Scientist: The target is a DUF3024 domain-containing protein: MMRSAAMTSANLRLSPHPNDLDRKRIERGLENRKRYRYVSPLVKATAGGYHISSPCCSRNIDPEGGIVDVALLIHEVDTGRWQLYAREHAARRWGLHSIHEKLSDALEEINLDPERIFWQ

The starting binder is a nanobody, numbered sequentially along its chain: EVQLVESGGGLVQPGGSLRLSCAASGVTFTEYLVGWFRQAPGKGREFVATHLHPYKPDRTNYADSVKGRFTISRDNAGNSVYLQMNSLRAEDTAVYYCLFQTLYISDGELPYYYWGQGTQVTVSS

The predicted pose of the binder on its target:
């Protein structure tokens, strides 16, 4: 289904993301998170970006140690900006949380997590 | 059919003001982030401002080059987004595009984007 308003196909350039260098950079950057440092987050490539998941961050909510969604990072080719999505677990969808000029700013938002939405 | 119509561009002297409008039809306006981007000749498209959430009016972001001079606002009832541009400078000369982007995506999907056709802003002495 086409949802184009007026832009030409020239704006559909291939994104430089995902790539393995930046995937590893994200993994290293998550080491600076303020909470749940005792788990090892998983960073996987996905279309246009990176999917971050983790062993369950909640106390005893999943005693079997399940993997929960943490964040989705999408790099928008036309603007060069990073879109940070948070998981809406009950609705089973990603909701746009913030937009950042730099990957490092997006990672800082995830790491600080002042609203406790990425690392419950 | 989704349509985005920008208006309000024109020629203005440095220090002047313009108000850009973008009216949307064919969408549920409150399911979208709205924003403004600009493109000067020979350059890539540059972020200007976003109004991230339809019901959280303090969720706005601006490029450093326009902070304090430009204000984005949205009118959910009128399906419109605005950009008030004050203290305009020659470096603000560009085609300005409004952007509507989906706020929510399902697993494995990419966000959908709607761009307007653009409105020219020219700032010259």
């Amino acid at each position: 289904m086409m949802r184009s308003a007026a832009m030409t196909s020239a704006n559909l350039r291939l994104s430089p993301h995902p790539n393995d260098l930046d995937r590893k950079r994200i993994e290293r950057g998550l080491e600076n998170r303020k909470r749940y440092r005792y788990v090892s987050p998983l960073v996987k490539a996905t279309a246009g970006g990176y999917h971050i998941s983790s062993p369950c961050c909640s106390r005893n909510i999943d005693p079997e140690g399940g993997i929960v969604d943490v964040a989705l990072l999408i790099h928008e080719v036309d603007t060069g900006r990073w879109q940070l999505y948070a998981r809406e677990h009950a609705a089973r969808r990603w909701g746009l949380h913030s937009i950042h000029e730099k990957l490092s700013d997006a990672l800082e938002e995830i790491n600080l997590d002042p609203e406790r939405i990425f690392w419950q | 059919e989704v349509q985005l119509v920008e208006s309000g561009g024109g020629l203005v002297q440095p220090g002047g003001s313009l108000r850009l409008s973008c009216a949307a039809s064919g969408v549920t306006f409150t399911e979208y982030l709205v924003g403004w981007f600009r493109q000067a000749p020979g350059k890539g498209r540059e972020f200007v401002a976003t109004h991230l959430h339809p019901y959280k009016p303090d969720r706005t972001n601006y490029a450093d080059s326009v902070k304090g001079r430009f204000t984005i606002s949205r009118d959910n009832a009128g399906n419109s987004v605005y950009l008030q541009m004050n203290s305009l400078r020659a470096e603000d000369t560009a085609v300005y595009y409004c952007l509507f982007q989906t706020l929510y995506i399902s697993d494995g999907e990419l966000p959908y984007y709607y761009w307007g056709q653009g409105t020219q802003v020219t700032v010259s002495s």

Where does it sit?

Colleague: Against the target's strands. The binder's CDR3 makes backbone hydrogen bonds with target Trp94 and Leu96, while CDR1, CDR2 and framework residues touch the surface nearby. Every structure and binding effect we discuss is computed rather than measured.

Scientist: With that design as the current lead, what does Gln101→Arg + Tyr104→Thr do?

Colleague: It gives a large predicted loss. In CDR3, Gln101 hydrogen-bonds to target Gln83 and Tyr85, and Tyr104 lies against target Glu88, Arg93 and Gly95. Arginine may be too long and threonine too small, but the candidate has no reliable placement to inspect.

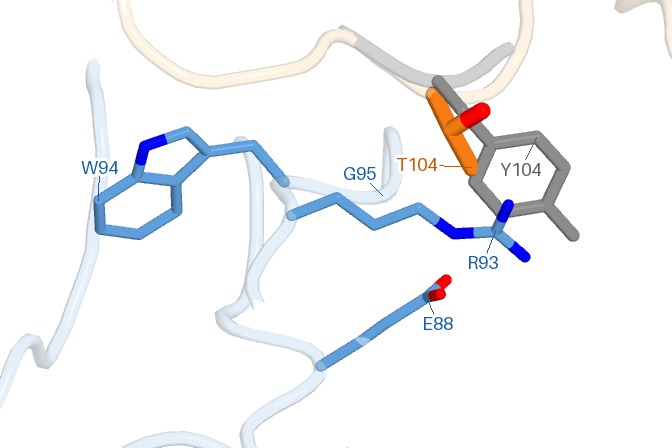
Tyr104→Thr near target Glu88, Arg93 and Gly95, with the old side chain gray, the new one orange and target residues blue. Throughout, dashed lines are the polar contacts of just the one model drawn; the description keeps to bonds found in a majority of the models.

Scientist: And Arg59→Lys + Tyr104→Gly + Ile105→Leu?

Colleague: A predicted loss. In CDR2, Lys59 trades a hydrogen bond to the target's His97 backbone for a salt bridge with its Glu115. Gly104 only grazes the surface the ring covered. Leu105 keeps its backbone bond to target Trp94 but no longer nestles against that residue. Reduced packing plausibly outweighs the new charge pair.

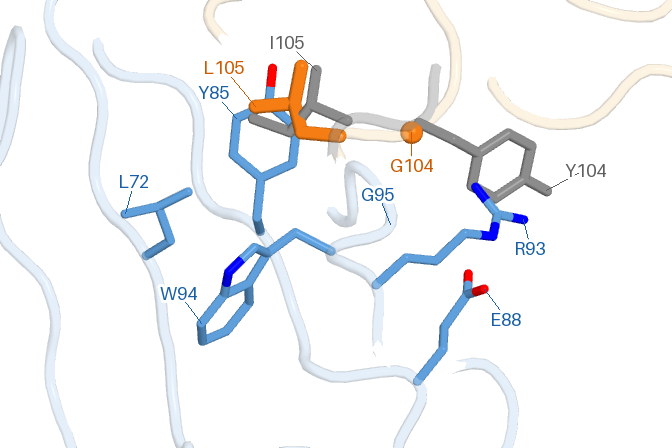
Ile105→Leu and Tyr104→Gly beside target Tyr85, Arg93 and Trp94.

Scientist: What about Asp107→Leu + Tyr113→Lys, both in CDR3?

Colleague: That brings a predicted gain and becomes the current lead. Position 107 gives up a salt bridge with target Arg87 and a hydrogen bond to Trp94, settling against Thr46 and His51 instead. Lys113 exchanges tyrosine's contacts with target Glu76 and Gln83 for a salt bridge with Asp78. Binder Ile105 also reaches target Leu72, and binder Gly108 bonds through the backbone to target Thr46. Some packing elsewhere goes, but the loop may be better seated overall.

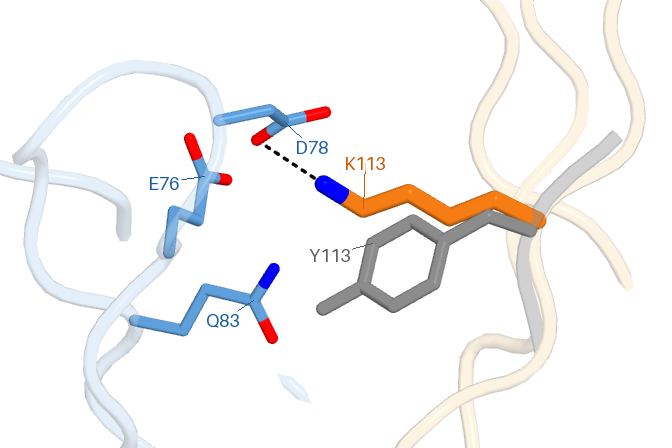
Tyr113→Lys with target Glu76, Asp78 and Gln83.

Scientist: How does Ile105→Leu + Pro111→Thr compare?

Colleague: The predicted loss is large. Leu105 keeps target Tyr85 and the Trp94 backbone bond but loses Leu72. Thr111, like the proline, touches the target only lightly, and binder Gly108 loses its bond to Thr46. Isoleucine's branching may fit better, or proline's rigidity may hold CDR3 in shape.

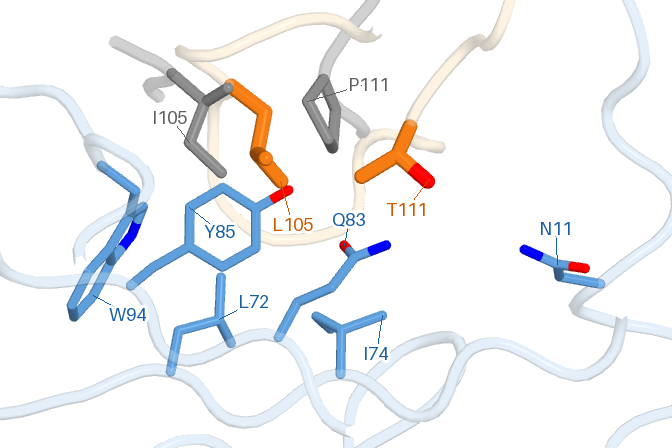
Ile105→Leu and Pro111→Thr among target Leu72, Ile74, Tyr85 and Trp94.

Scientist: Take Leu103→His + Ile105→Gln.

Colleague: Here the result is a large predicted loss, with no trustworthy binding geometry. These positions supply the backbone bonds to target Leu96 and Trp94. Polar side chains could still allow such bonds, so I suspect the cost lies in burying them near target Leu72, Tyr85 and Leu96.

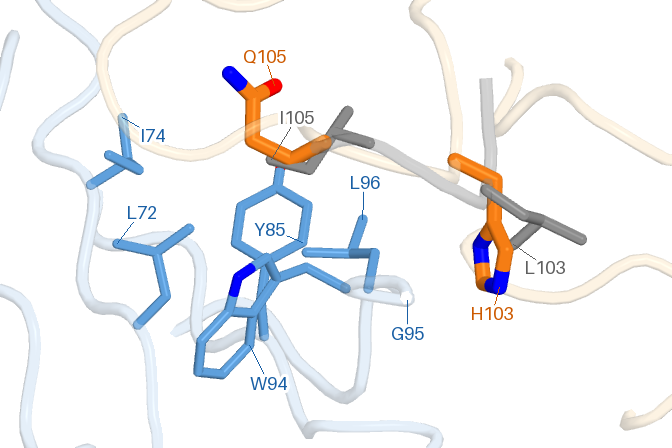
Ile105→Gln and Leu103→His near target Leu72, Tyr85 and Leu96.

Scientist: What happens with Gly108→Tyr + Leu110→Gly?

Colleague: A large predicted loss follows. Gly108's bond to target Thr46 disappears, as does Leu110's light touch on Ala47, Gly48 and Ile74. Neither replacement makes a lasting contact, the binder shifts, and its Leu107 leaves Thr46. Moving the glycine probably changes how CDR3 can turn.

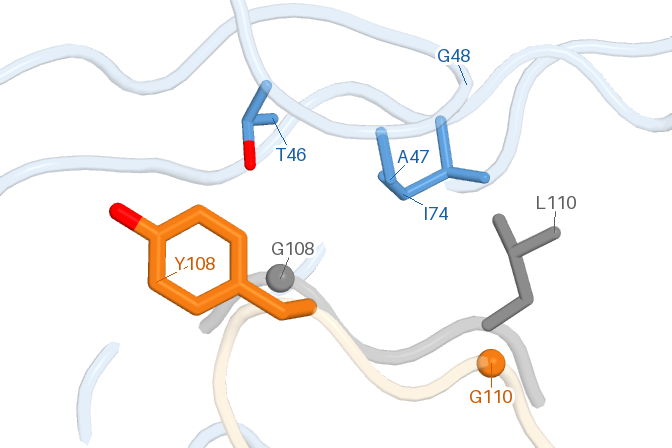
Leu110→Gly and Gly108→Tyr by target Thr46, Ala47 and Ile74.

Scientist: And Leu33→Gln + Gln101→Leu + Lys113→Glu?

Colleague: They add up to a predicted loss. Gln33 in CDR1 sits more closely against target Leu96, but Leu101 can only rest against Gln83, where glutamine made a hydrogen bond. Glu113 replaces a salt bridge with a negative charge beside target Glu76 and Asp78. Repulsion and the missing bond are both likely costs.

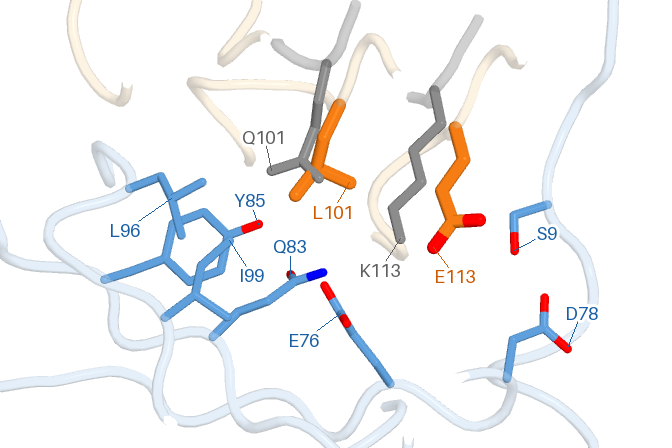
Lys113→Glu and Gln101→Leu near target Glu76, Asp78 and Gln83.

Scientist: How does Leu103→Tyr + Pro111→Met fare?

Colleague: It shows a large predicted loss and cannot be placed with confidence. In the current lead, Leu103 pairs with target Leu96's backbone, and Pro111 brushes target Ile74, Gln83 and Tyr85. Larger side chains might crowd this surface, or the loop might miss its proline.

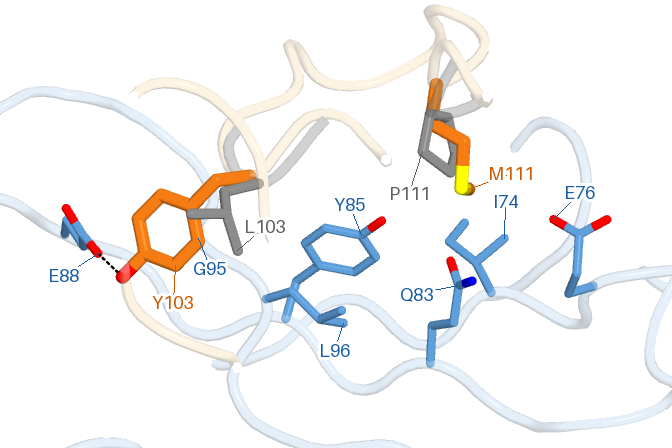
Leu103→Tyr and Pro111→Met with target Ile74, Tyr85 and Leu96.

Scientist: What of Ser106→Glu + Gly108→Leu?

Colleague: The prediction is essentially unchanged, so the current lead stays. Glu106, like serine, only skims the target. Leu108 gives up the Thr46 bond but lodges against target His51, Leu72 and Trp94, while the binder shifts and its Leu107 loses Thr46 and His51. One leucine seems to substitute for the other, so glycine is not indispensable here.

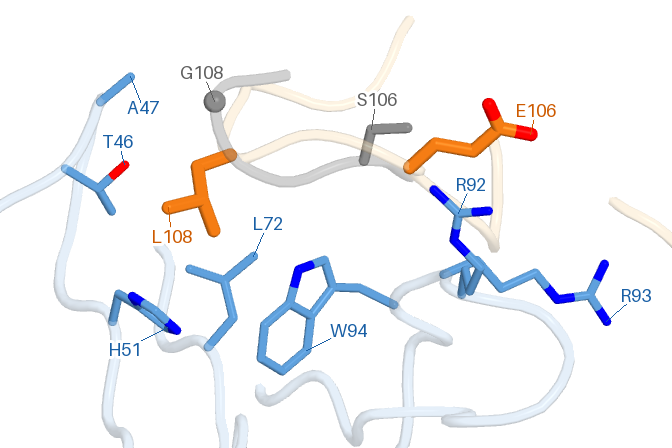
Gly108→Leu and Ser106→Glu near target His51, Leu72 and Trp94.

Scientist: Consider Arg59→Thr + Glu109→Ser.

Colleague: This candidate earns a predicted gain and takes over as the current lead. Arg59 by now only brushes target His97, and Thr59 has no persistent contact. Neither residue at CDR3 position 109 has one either. Binder Leu52 picks up target Ser98, but the contacts do little to explain the gain.

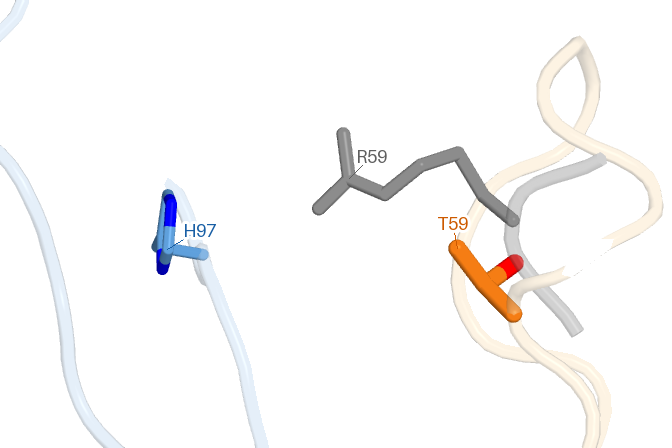
Arg59→Thr beside target His97.

Scientist: What comes of Val34→Met + Tyr104→Phe?

Colleague: A predicted loss. Position 34, in CDR1, stays off the target. Phe104 still covers target Arg93 and Gly95 but lacks the hydroxyl, and the current lead's hydrogen bond to Arg93 goes. Binder Leu52 also slips from target Ser98 and Ile99. Either change in contacts could matter.

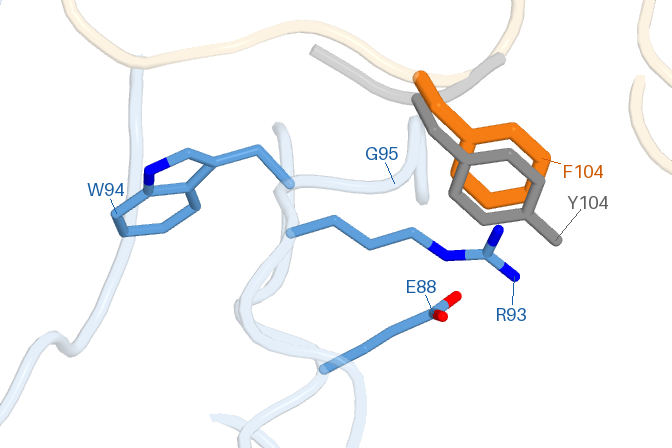
Tyr104→Phe with target Arg93 and Gly95.

Scientist: And Leu52→Ile + Tyr104→Phe + Lys113→Leu?

Colleague: Together they yield a predicted gain, and all three pass into the current lead. Ile52 in CDR2 retains target Leu96, Ser98 and Ile99. Phe104 again keeps its packing without the Arg93 bond, which suggests the ring matters more than the hydroxyl. Leu113 rests against target Glu76, replacing lysine's salt bridges with Glu76 and Asp78. Exposed salt bridges often contribute little because water competes for the charges, though no single edit can take the credit.

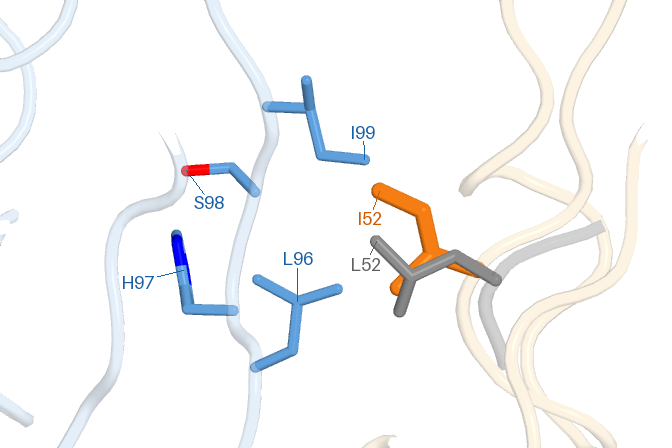
Leu52→Ile against target Leu96, Ser98 and Ile99.

Scientist: How about Ile52→Asp + Leu103→Asn?

Colleague: That pair causes a large predicted loss. Asp52 lets go of target Leu96, Ser98 and Ile99. Asn103 keeps the backbone bond to Leu96 but loses leucine's snug contact with it. I infer that backbone pairing is insufficient without nonpolar side chains covering this patch.

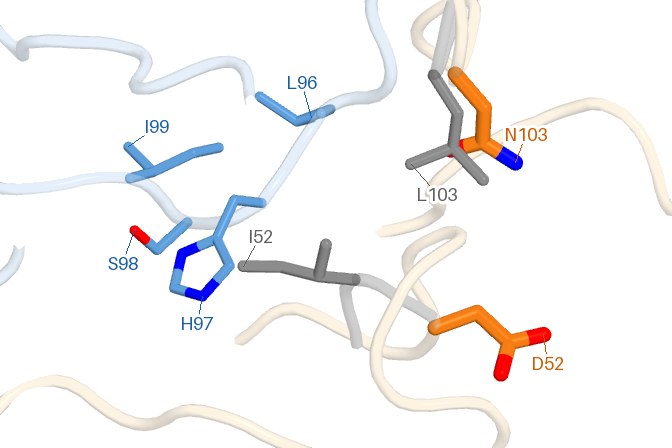
Leu103→Asn and Ile52→Asp near target Leu96, Ser98 and Ile99.

Scientist: What does Phe104→Asp + Leu110→Trp give?

Colleague: A large predicted loss, with the binder's position left uncertain. Aspartate removes the ring lying over target Arg93 and Gly95. Tryptophan may be too bulky where Leu110 now meets target Met7 and Leu12. Both explanations remain guesses.

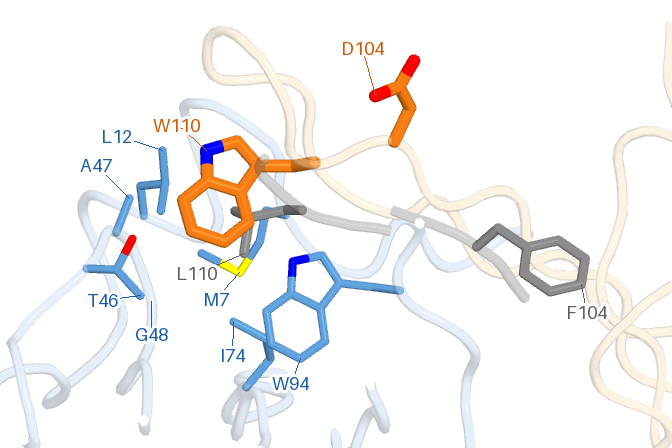
Leu110→Trp and Phe104→Asp with target Met7, Leu12 and Trp94.

Scientist: And Val34→Met + Tyr112→Ile?

Colleague: A predicted gain makes this the current lead. Met34 again stays off the target, and Ile112 in CDR3 drops tyrosine's contact with target Ala6 without forming another. The interface doesn't explain it. Since Met34 also appears in a losing candidate, it is no sure benefit by itself.

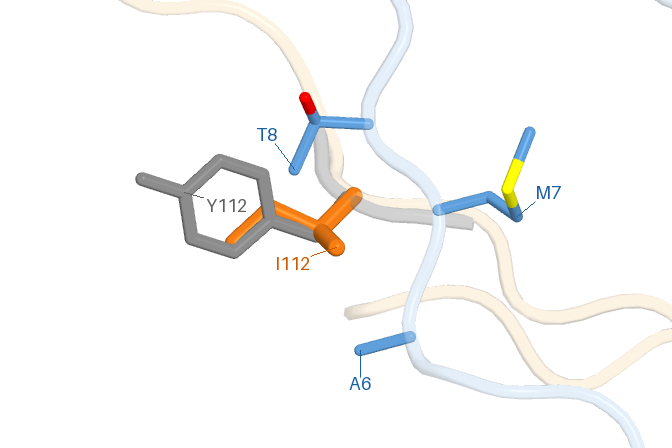
Tyr112→Ile near target Ala6, Met7 and Thr8.

Scientist: What about Leu33→Glu + Leu113→Gly?

Colleague: The outcome is a large predicted loss. Glu33 presses against target Leu96, which leucine only grazed, putting a charge by a nonpolar patch. Gly113 loses target Glu76 and merely skims Ala6 and Met7. The binder shifts and its Leu107 leaves target Thr46, so the extra flexibility may unsettle CDR3.

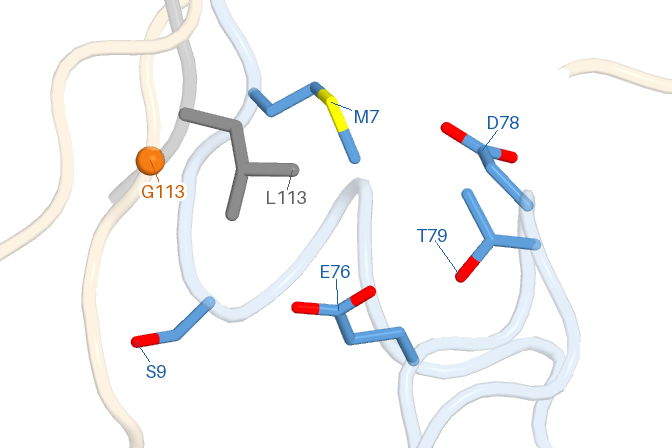
Leu113→Gly near target Met7, Glu76 and Asp78.

Scientist: Which design is best overall?

Colleague: The current lead, a large predicted gain over the start, with a confidently modelled interface. It carries Val34→Met + Leu52→Ile + Arg59→Thr + Tyr104→Phe + Asp107→Leu + Glu109→Ser + Tyr112→Ile + Lys113→Leu.

Its sequence is: EVQLVESGGGLVQPGGSLRLSCAASGVTFTEYLMGWFRQAPGKGREFVATHIHPYKPDTTNYADSVKGRFTISRDNAGNSVYLQMNSLRAEDTAVYYCLFQTLFISLGSLPILYWGQGTQVTVSS

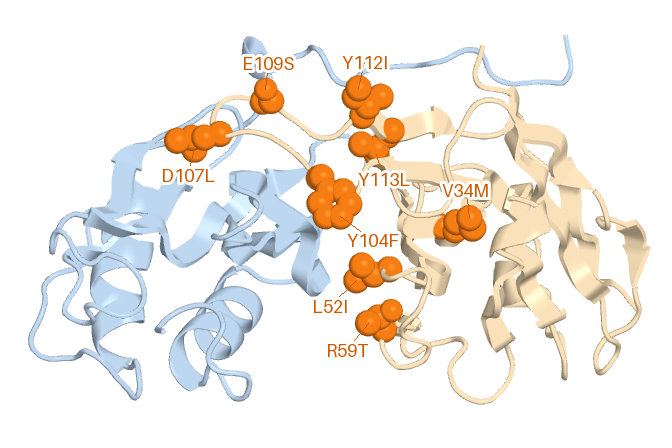
The whole final complex, with the target pale blue, the binder pale orange and side chains that differ from the start as orange spheres.

Scientist: So what does this target want from a binder?

Colleague: The predictions favor a CDR3 that pairs with the target's backbone at Trp94 and Leu96 and surrounds those bonds with nonpolar side chains. That means binder Leu103 and Ile52 around target Leu96, an aromatic ring at 104 over Arg93 and Gly95, and Ile105 against Leu72 and Tyr85. Binder Leu107 and Gly108 hold the loop at target Thr46, Leu110 meets Leu12, and Gln101 supplies a hydrogen bond to Gln83. Position 113 accepts lysine or leucine beside target Glu76. In the framework, binder Phe37 and Trp115 cover target Thr79, and Phe47 covers Arg81.

The predictions disfavor polar replacements at binder positions 33, 52, 103 and 105, removing the ring at 104, replacing Pro111, and glutamate or glycine at 113. Because every edit comes with others, these are patterns across combinations rather than proven effects of single residues.